User: The target is the damage-inducible protein DinB from Bacteria: MSALTETWQIHNRINIYLLDAIEEAHLTDTLSSKGRNVGEQFAHINNVRLMWLKAADASLLEGLPKIEKGNISKENLTDAMNRSAAAIEQLFDRSVDGKIKGFKPHATAFLGYLISHESHHRGQIMLALKQSGHPVSQKVQYGIWEWGVR
The starting binder, a minibinder of 92 residues, is: SKEEYLKEFKKLAKGFSEEESKILISLFSELLNGEWLSGEEIEALAKLISFSEELHEFFYEVAEEIEDEIPDNEPQFYQILQAARDYKKKRR

Backbone model:
Amino acid sequence: MSALTETWQIHNRINIYLLDAIEEAHLTDTLSSKGRNVGEQFAHINNVRLMWLKAADASLLEGLPKIEKGNISKENLTDAMNRSAAAIEQLFDRSVDGKIKGFKPHATAFLGYLISHESHHRGQIMLALKQSGHPVSQKVQYGIWEWGVR
Amino acid sequence: SKEEYLKEFKKLAKGFSEEESKILISLFSELLNGEWLSGEEIEALAKLISFSEELHEFFYEVAEEIEDEIPDNEPQFYQILQAARDYKKKRR
């Protein structure tokens, strides 16, 4: 297993760890009336992965659900994100000369892009929860940084 | 609005052949509806946009203005803009 694939797997487990810690009822928490709520932020994370898969290798999209607003639940988000993560793993495993079709400059930068993008949305998720009176525990706040453990 | 964006895009696409205009309009309409383009479609759209400064500038304006209206495909707008810029750089 490559370091890219291992790093991606750890990152996805961190996202799932956070999602697992969030109550179903709090998926509707939001920072603003016009922005994405917590559940929509997780759906967005998943759906952007699918968008990149379509651009890079559409064969990897087979059987992967896009999460729409009417389908947001912890169960659906968890299933979708684990499946989209597995497809992104295959994209890394199939990469030629360290490149990802449609993304510059290389596969390592693509990994960095995905982690950066999804961490950006995790920050918005955690802030929405906190400002709604539903902050994740201090244990979870620390746990999302424990890359050696997840 | 999506209708206004599509109307203006069609106007700007008139400078292309009938075949090219159909491609431009079809792919732009898919993006406005929140659909994801394949890699081949992205390259086709970007290449055509690269031939028209007006389309490139309009596409950029749309990308900046629609972030909240088409929530899950906004990275493709920036991907297409980057590819169009690259095609323009490669040409003389």
Every structure here is a computed model, and each verdict of favorable or unfavorable is inferred from such models, with nothing measured in a laboratory. Take the first variant, Ser38Phe with Asp72Leu. What do the old residues do?

Expert: Both sit in loops of the binder. Ser38 only grazes the target's Lys54 and Ala55, while Asp72 hydrogen-bonds to target His44 and Asn47 and packs against Asn47. The pair is computed to be unfavorable, so the starting design remains the current lead. The model gives no reliable placement for either new side chain. A likely reason is that leucine cannot make the hydrogen bonds aspartate made, though Phe38 may share the blame.

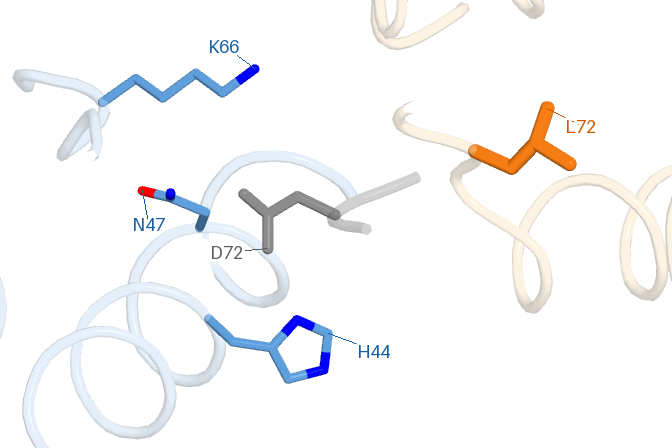
Binder Asp72Leu near target His44, Asn47 and Lys66, with the old side chain gray, the new one orange, the target's residues blue, and the variant laid onto the earlier design's pose. In every panel, a dashed line is a polar contact in that particular model; the discussion ignores those that don't recur across predictions.

User: Next is Gln76Lys with Gln79Ala, both on the binder's helix 5. What is there to lose or gain?

Expert: Gln76 packs on target Met51. Gln79 packs on target Trp52, and its side chain hydrogen-bonds to the backbone of target Gly102. Together the swaps are computed to be unfavorable, and the lead does not change. Neither new residue has a dependable modelled position. Perhaps alanine is too small to cover Trp52 as glutamine did, but lysine also puts a charge beside Met51, and the two effects can't be separated.

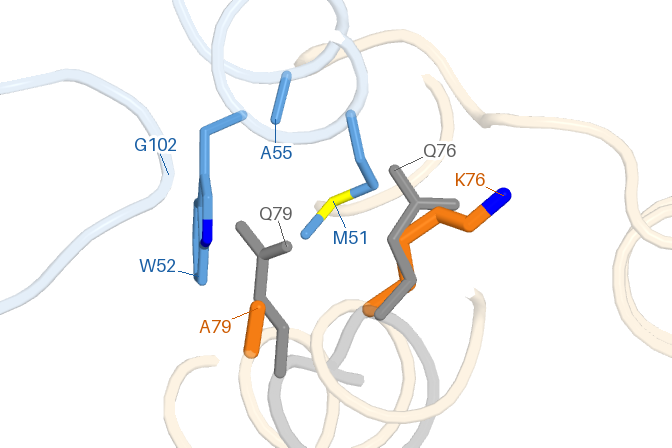
Binder Gln76Lys and Gln79Ala near target Met51, Trp52, Ala55 and Gly102.

User: What if position 79 becomes methionine instead, in a variant with Leu37Ile and Gln79Met?

Expert: Leu37 is a loop residue that makes only slight contact with target Lys54 and Ala55. Gln79 has the same two roles as before, against Trp52 and Gly102. This variant is computed to be neutral, about level with the current lead, which is kept. Ile37 touches the target as lightly as leucine did. Met79 still packs on Trp52 but has no hydrogen bond to Gly102, while the binder's Asp72 gains a salt bridge with target Arg36. Methionine is long and nonpolar, which probably lets it keep the Trp52 contact.

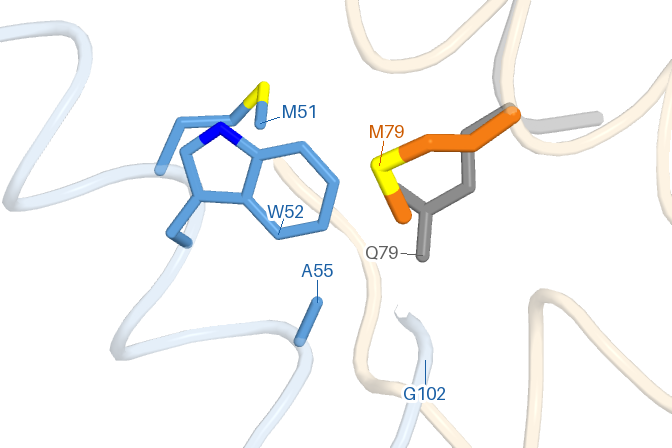
Binder Gln79Met near target Met51, Trp52, Ala55 and Gly102.

User: Now a single swap, Pro75Glu. What does the proline do?

Expert: Pro75 is on helix 5 and packs on target Val48 and Met51. Replacing it is computed to be favorable, by a plain margin, so Glu75 is carried forward in a new current lead. Glu75 still packs on Val48 and Met51. Elsewhere, the binder's Glu67 and Asp72 each gain a salt bridge with target Arg36. On the debit side, Gln79 loses its hydrogen bond to Gly102, and the binder's Lys90 comes close to target Lys104, a pairing of like charges. The new salt bridges probably outweigh those costs.

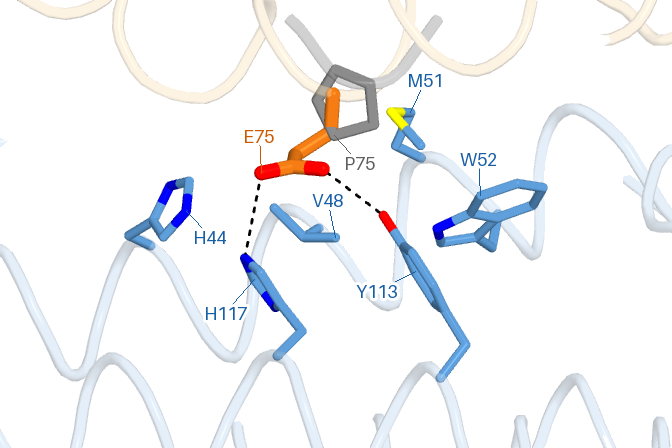
Binder Pro75Glu near target His44, Val48, Met51, Trp52, Tyr113 and His117.

User: On that lead, consider Leu37Asp with Asp72Gly. What is at stake?

Expert: Leu37 still only brushes Lys54 and Ala55. Asp72 now does much more: it has a salt bridge with target Arg36, hydrogen bonds to His44 and Asn47, and packing against those last two. The double swap is computed to be strongly unfavorable, and the lead stands. No trustworthy pose emerges for Asp37 or Gly72. Glycine has no side chain with which to replace any of aspartate's contacts, which is the likeliest explanation, although Asp37 could add to the loss.

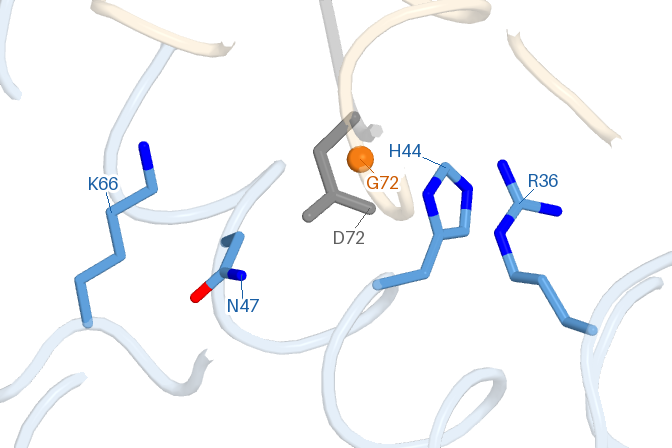
Binder Asp72Gly near target Arg36, His44, Asn47 and Lys66.

User: Then Leu37Ile with Glu67His. What does Glu67 contribute?

Expert: Glu67, on helix 4, packs on target Arg36 and forms a salt bridge with it. Leu37 has its usual faint contact with Lys54 and Ala55. The result is computed to be unfavorable, and nothing is carried forward. The modelled positions of the new residues are too uncertain to read contacts from. Histidine lacks glutamate's negative charge, so a weaker hold on Arg36 is a reasonable guess. Ile37 was tolerated earlier beside Met79, which makes His67 the likelier culprit without proving it.

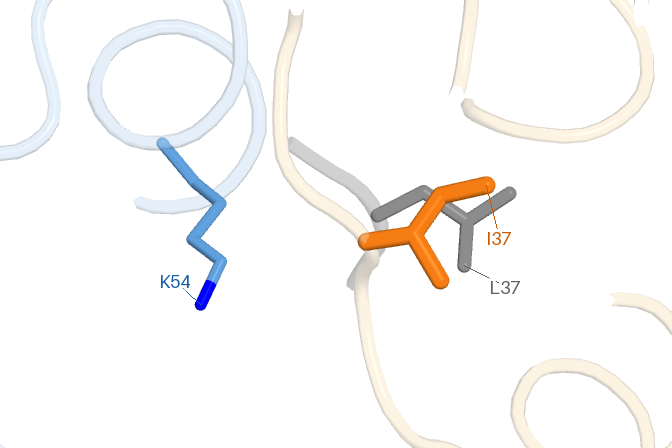
Binder Leu37Ile near target Lys54.

User: What about Glu67Asp with Glu74Leu?

Expert: Both old residues make salt bridges with target Arg36, Glu67 from helix 4, where it also packs on the arginine, and Glu74 from helix 5. Changing them together is computed to be unfavorable, so the current lead keeps both glutamates. Again, the new contacts can't be read with confidence. Leu74 gives up a negative charge near Arg36, which may account for the drop. Asp67 keeps its charge on a shorter side chain, and its share is unknown.

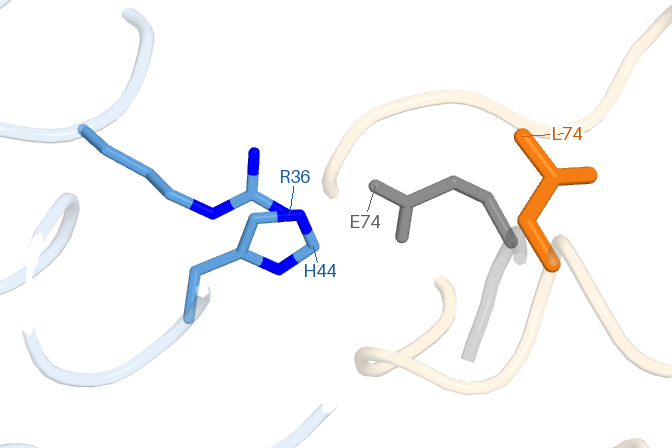
Binder Glu74Leu near target Arg36 and His44.

User: And Ser38Trp with Asp72Arg, back in the loops?

Expert: Ser38 has little contact with Lys54 and Ala55, whereas Asp72 pairs with target Arg36, hydrogen-bonds to His44 and Asn47, and packs on both of them. By computation this variant is strongly unfavorable, and the lead is unchanged. Neither arginine nor tryptophan settles into a believable position. Arg72 reverses the charge opposite Arg36, so repulsion probably replaces attraction, with Trp38 as a possible second problem.

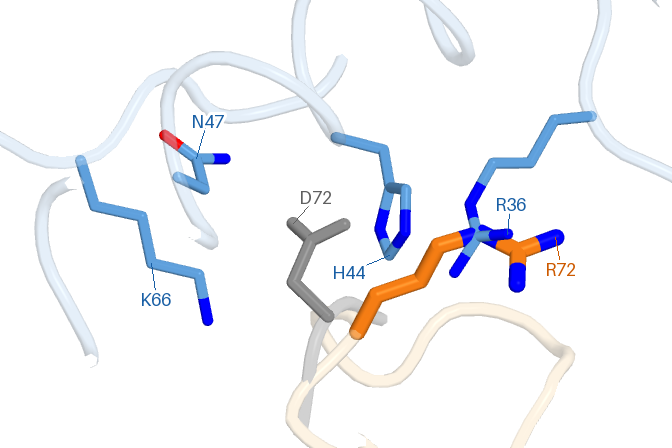
Binder Asp72Arg near target Arg36, His44, Asn47 and Lys66, with the variant laid onto the earlier design's pose.

User: Leu37Phe comes alone. Does a larger side chain matter there?

Expert: Leu37 barely reaches Lys54 and Ala55. Swapping it for phenylalanine is computed to be neutral, and the current lead is retained. Phe37 makes the same light contact. The neighboring Trp36 of the binder loses the hydrogen bond its backbone makes to target Lys54. With so little contact at position 37, a change of size among nonpolar side chains probably has little to act on.

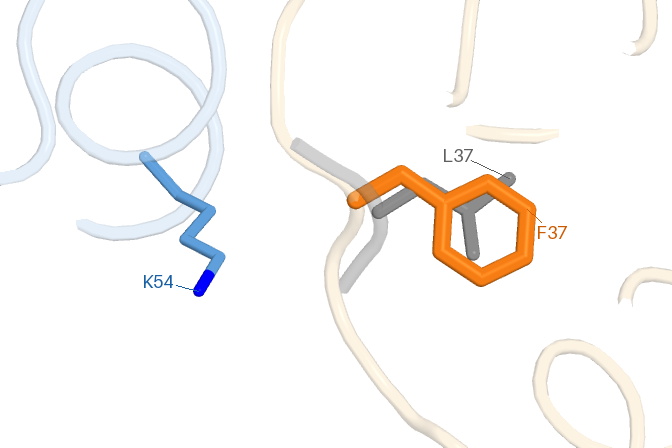
Binder Leu37Phe near target Lys54.

User: Next, Ile42Phe with Gln79Val. What do these two positions touch?

Expert: Ile42, on helix 3, packs on target Ala55. Gln79 packs on target Trp52, without the Gly102 hydrogen bond in this lead. The combination is computed to be unfavorable and is not kept. The model does not place either new side chain securely. Phenylalanine is bulkier than isoleucine and may crowd Ala55, while valine is shorter than glutamine. The pair doesn't show which swap costs more.

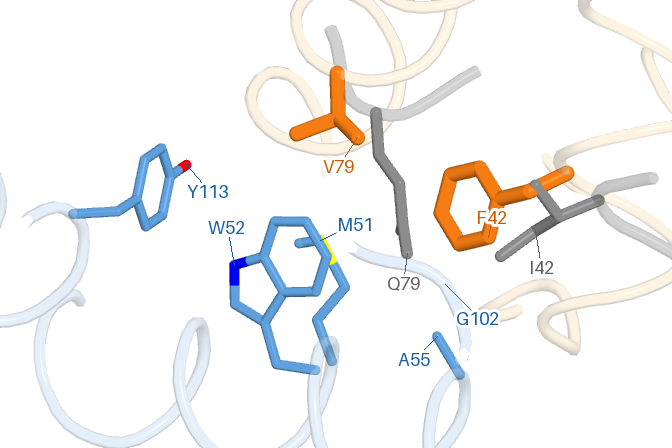
Binder Ile42Phe and Gln79Val near target Met51, Trp52, Ala55, Gly102 and Tyr113.

User: Gln76Leu is another single swap. What is glutamine doing there?

Expert: It packs on target Met51 from helix 5, with no hydrogen bond to the target. Leucine is computed to be neutral here, so the lead keeps Gln76. Leu76 also packs on Met51, though Ile42 no longer packs on Ala55 in this model. Since the contact at 76 is packing, a nonpolar side chain of similar size can plausibly supply it.

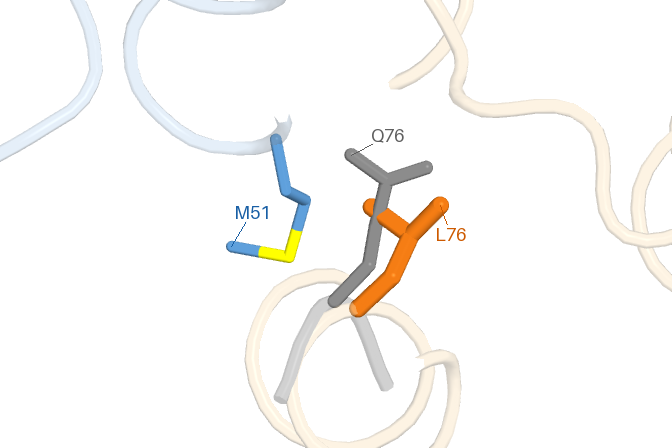
Binder Gln76Leu near target Met51.

User: How does Gln76Tyr fare when it comes with Ser38Asp?

Expert: The starting contacts are familiar: Gln76 against Met51, and Ser38 just touching Lys54 and Ala55. This pair is computed to be strongly unfavorable, and the current lead survives. No new contacts can be trusted. Tyrosine's bulk may crowd Met51, but that is only a guess. Asp38 brings a negative charge near Lys54, which on charge alone should help, so the contacts leave the size of the loss unexplained.

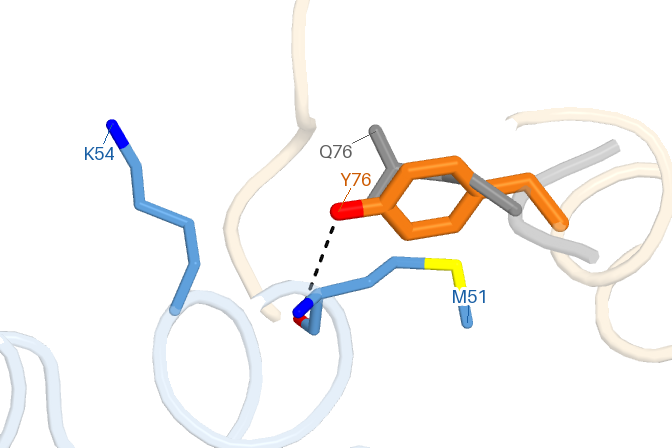
Binder Gln76Tyr near target Met51 and Lys54.

User: Now Glu75Pro with Lys89Arg. What do those residues do in the lead?

Expert: Glu75 packs on target Val48 and Met51. Lys89, further along helix 5, has no steady contact with the target. Making both changes is computed to be unfavorable, so Glu75 and Lys89 stay. Pro75 keeps the packing on Val48 and Met51, and Gln79 regains its hydrogen bond to the backbone of Gly102. However, Glu67 loses its salt bridge with Arg36, and Ile42 loses its packing on Ala55. Arg89 now sits near target Lys104, like charge facing like, in place of Lys90. The lost salt bridge is a likely cause, in keeping with the earlier gain from Pro75Glu.

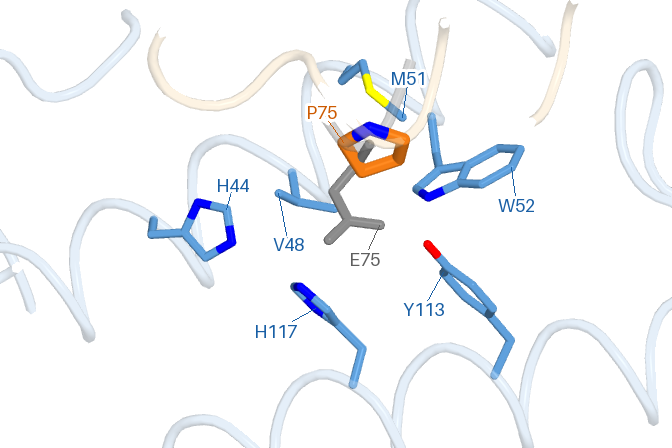
Binder Glu75Pro near target His44, Val48, Met51, Trp52, Tyr113 and His117.

User: Glu75Asp with Asp86Asn keeps one acid and removes another. What did they touch?

Expert: Glu75 has its packing on Val48 and Met51. Asp86, also on helix 5, packs on target Lys104 and forms a salt bridge with it. The variant is computed to be neutral, and the lead is left as it is. Asp75 holds the same packing, while Asn86 makes only slight contact with Lys104. Gln79 adds packing on Met51, but Trp36 loses its packing on Lys54, and Ile42 its packing on Ala55. Asparagine has no charge to offer Lys104, so that salt bridge seems either minor or offset by other changes.

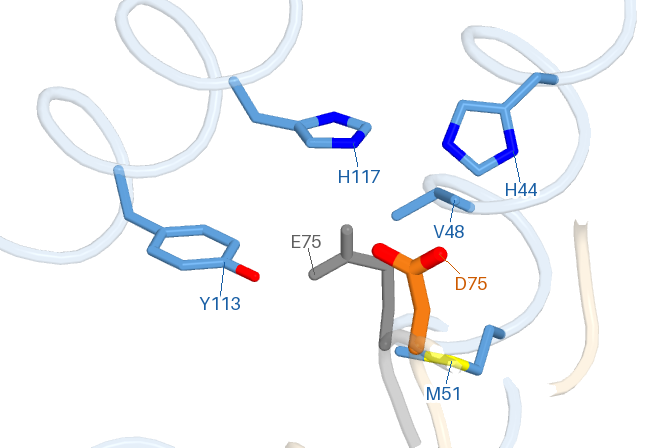
Binder Glu75Asp near target His44, Val48, Met51, Tyr113 and His117.

User: Then Ser26Thr with Trp36Phe. How much does the tryptophan cover?

Expert: A great deal. Trp36, in a loop, packs on target Asn47, Leu50, Met51, Lys54 and Lys66, and its backbone hydrogen-bonds to Lys54. Ser26, on helix 2, has no steady target contact. The pair is computed to be strongly favorable, and both swaps enter a new current lead. Phe36 keeps the backbone hydrogen bond and all the packing except that on Lys54. The binder's Asn73 gains a hydrogen bond to Lys66. A smaller aromatic ring may simply fit this site better, but Thr26, though away from the target, can't be ruled out as a contributor.

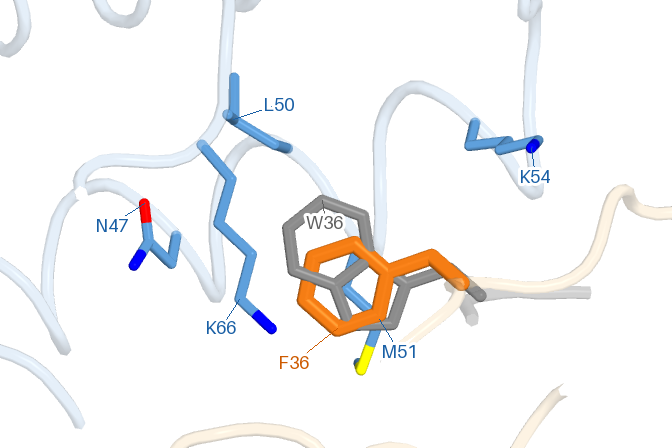
Binder Trp36Phe near target Asn47, Leu50, Met51, Lys54 and Lys66.

User: From there, Gln79Asn with Ala83Ile?

Expert: In this lead, Gln79 packs on target Met51 and Trp52, and Ala83, on the same helix, has no steady target contact. The two swaps are computed to be favorable, by a plain margin, and both are carried forward. Asn79 still packs on Trp52, and Ile83 stays clear of the target. Gly39 gains a backbone-to-backbone hydrogen bond with target Ala55. Against that, Asn73 loses its hydrogen bond to Lys66, and Glu75 loses packing on His44 and Met51. These mixed contacts don't clearly explain the gain.

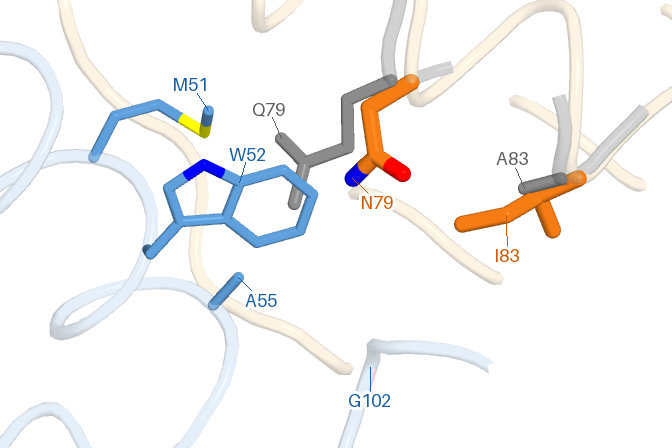
Binder Gln79Asn and Ala83Ile near target Met51, Trp52, Ala55 and Gly102.

User: And Asp72Glu with Glu75Tyr?

Expert: Asp72 has its salt bridge with Arg36, plus hydrogen bonds and packing with His44 and Asn47. Glu75 now hydrogen-bonds to target His44 and His117 and packs on Val48. The change is computed to be unfavorable, so the lead holds. Tyr75 keeps both hydrogen bonds and packs more widely, on His44, Val48, Met51 and His117. Glu72 still packs on His44 and Asn47 but loses the hydrogen bond to Asn47 and the salt bridge with Arg36. Glu74 loses its salt bridge with Arg36 too. Those losses probably outweigh tyrosine's extra packing.

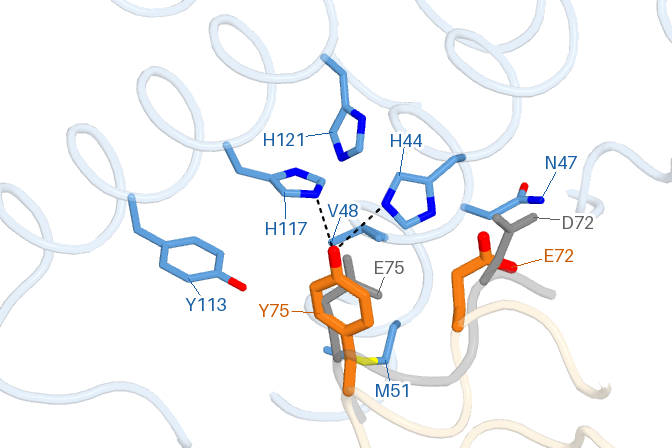
Binder Asp72Glu and Glu75Tyr near target His44, Asn47, Val48, Met51, Tyr113, His117 and His121.

User: Which design finishes as the overall best?

Expert: The current lead does, with Ser26Thr, Trp36Phe, Pro75Glu, Gln79Asn and Ala83Ile relative to the start. It is computed to be strongly favorable against the starting design: SKEEYLKEFKKLAKGFSEEESKILITLFSELLNGEFLSGEEIEALAKLISFSEELHEFFYEVAEEIEDEIPDNEEQFYNILQIARDYKKKRR

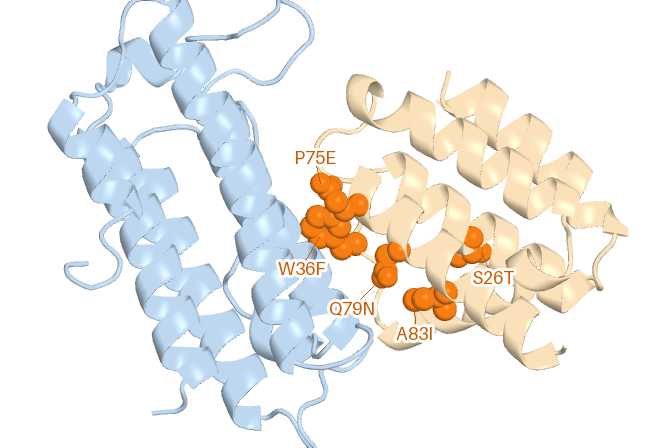
The whole final complex, with the target in pale blue, the binder in pale orange, and the side chains that differ from the start shown as orange spheres.

User: So what does this target want from a binder?

Expert: The predictions favor acids around target Arg36. Binder Asp72 is the clearest case: leucine, glycine, arginine and glutamate all do worse there, though always alongside another swap. Glu67 and Glu74 also look worth keeping, with the same caveat.

At position 75, glutamate is favored over proline, and that swap was tested alone. Aspartate seems tolerated, while tyrosine came in a losing pair. At position 36, an aromatic side chain lies over Asn47, Leu50, Met51 and Lys66, and phenylalanine looks better than tryptophan, provided Thr26 is not the real source of the gain.

Position 76 needs modest packing on Met51. Glutamine or leucine serves, while lysine and tyrosine appear only in losing pairs. Position 79 should cover Trp52: asparagine is in the best design and methionine is tolerated, but alanine and valine came with losses. Ile42, against Ala55, is best left alone on present evidence. Position 37 accepts leucine, isoleucine or phenylalanine, as it hardly meets the target.

What to avoid, then, is positive charge facing Arg36, loss of the acids around it, and untested bulk at positions 38, 42 and 76. Asp86 pairs with Lys104, but its loss appears affordable. All of this is what the models favor, and whether any of these designs binds remains unknown.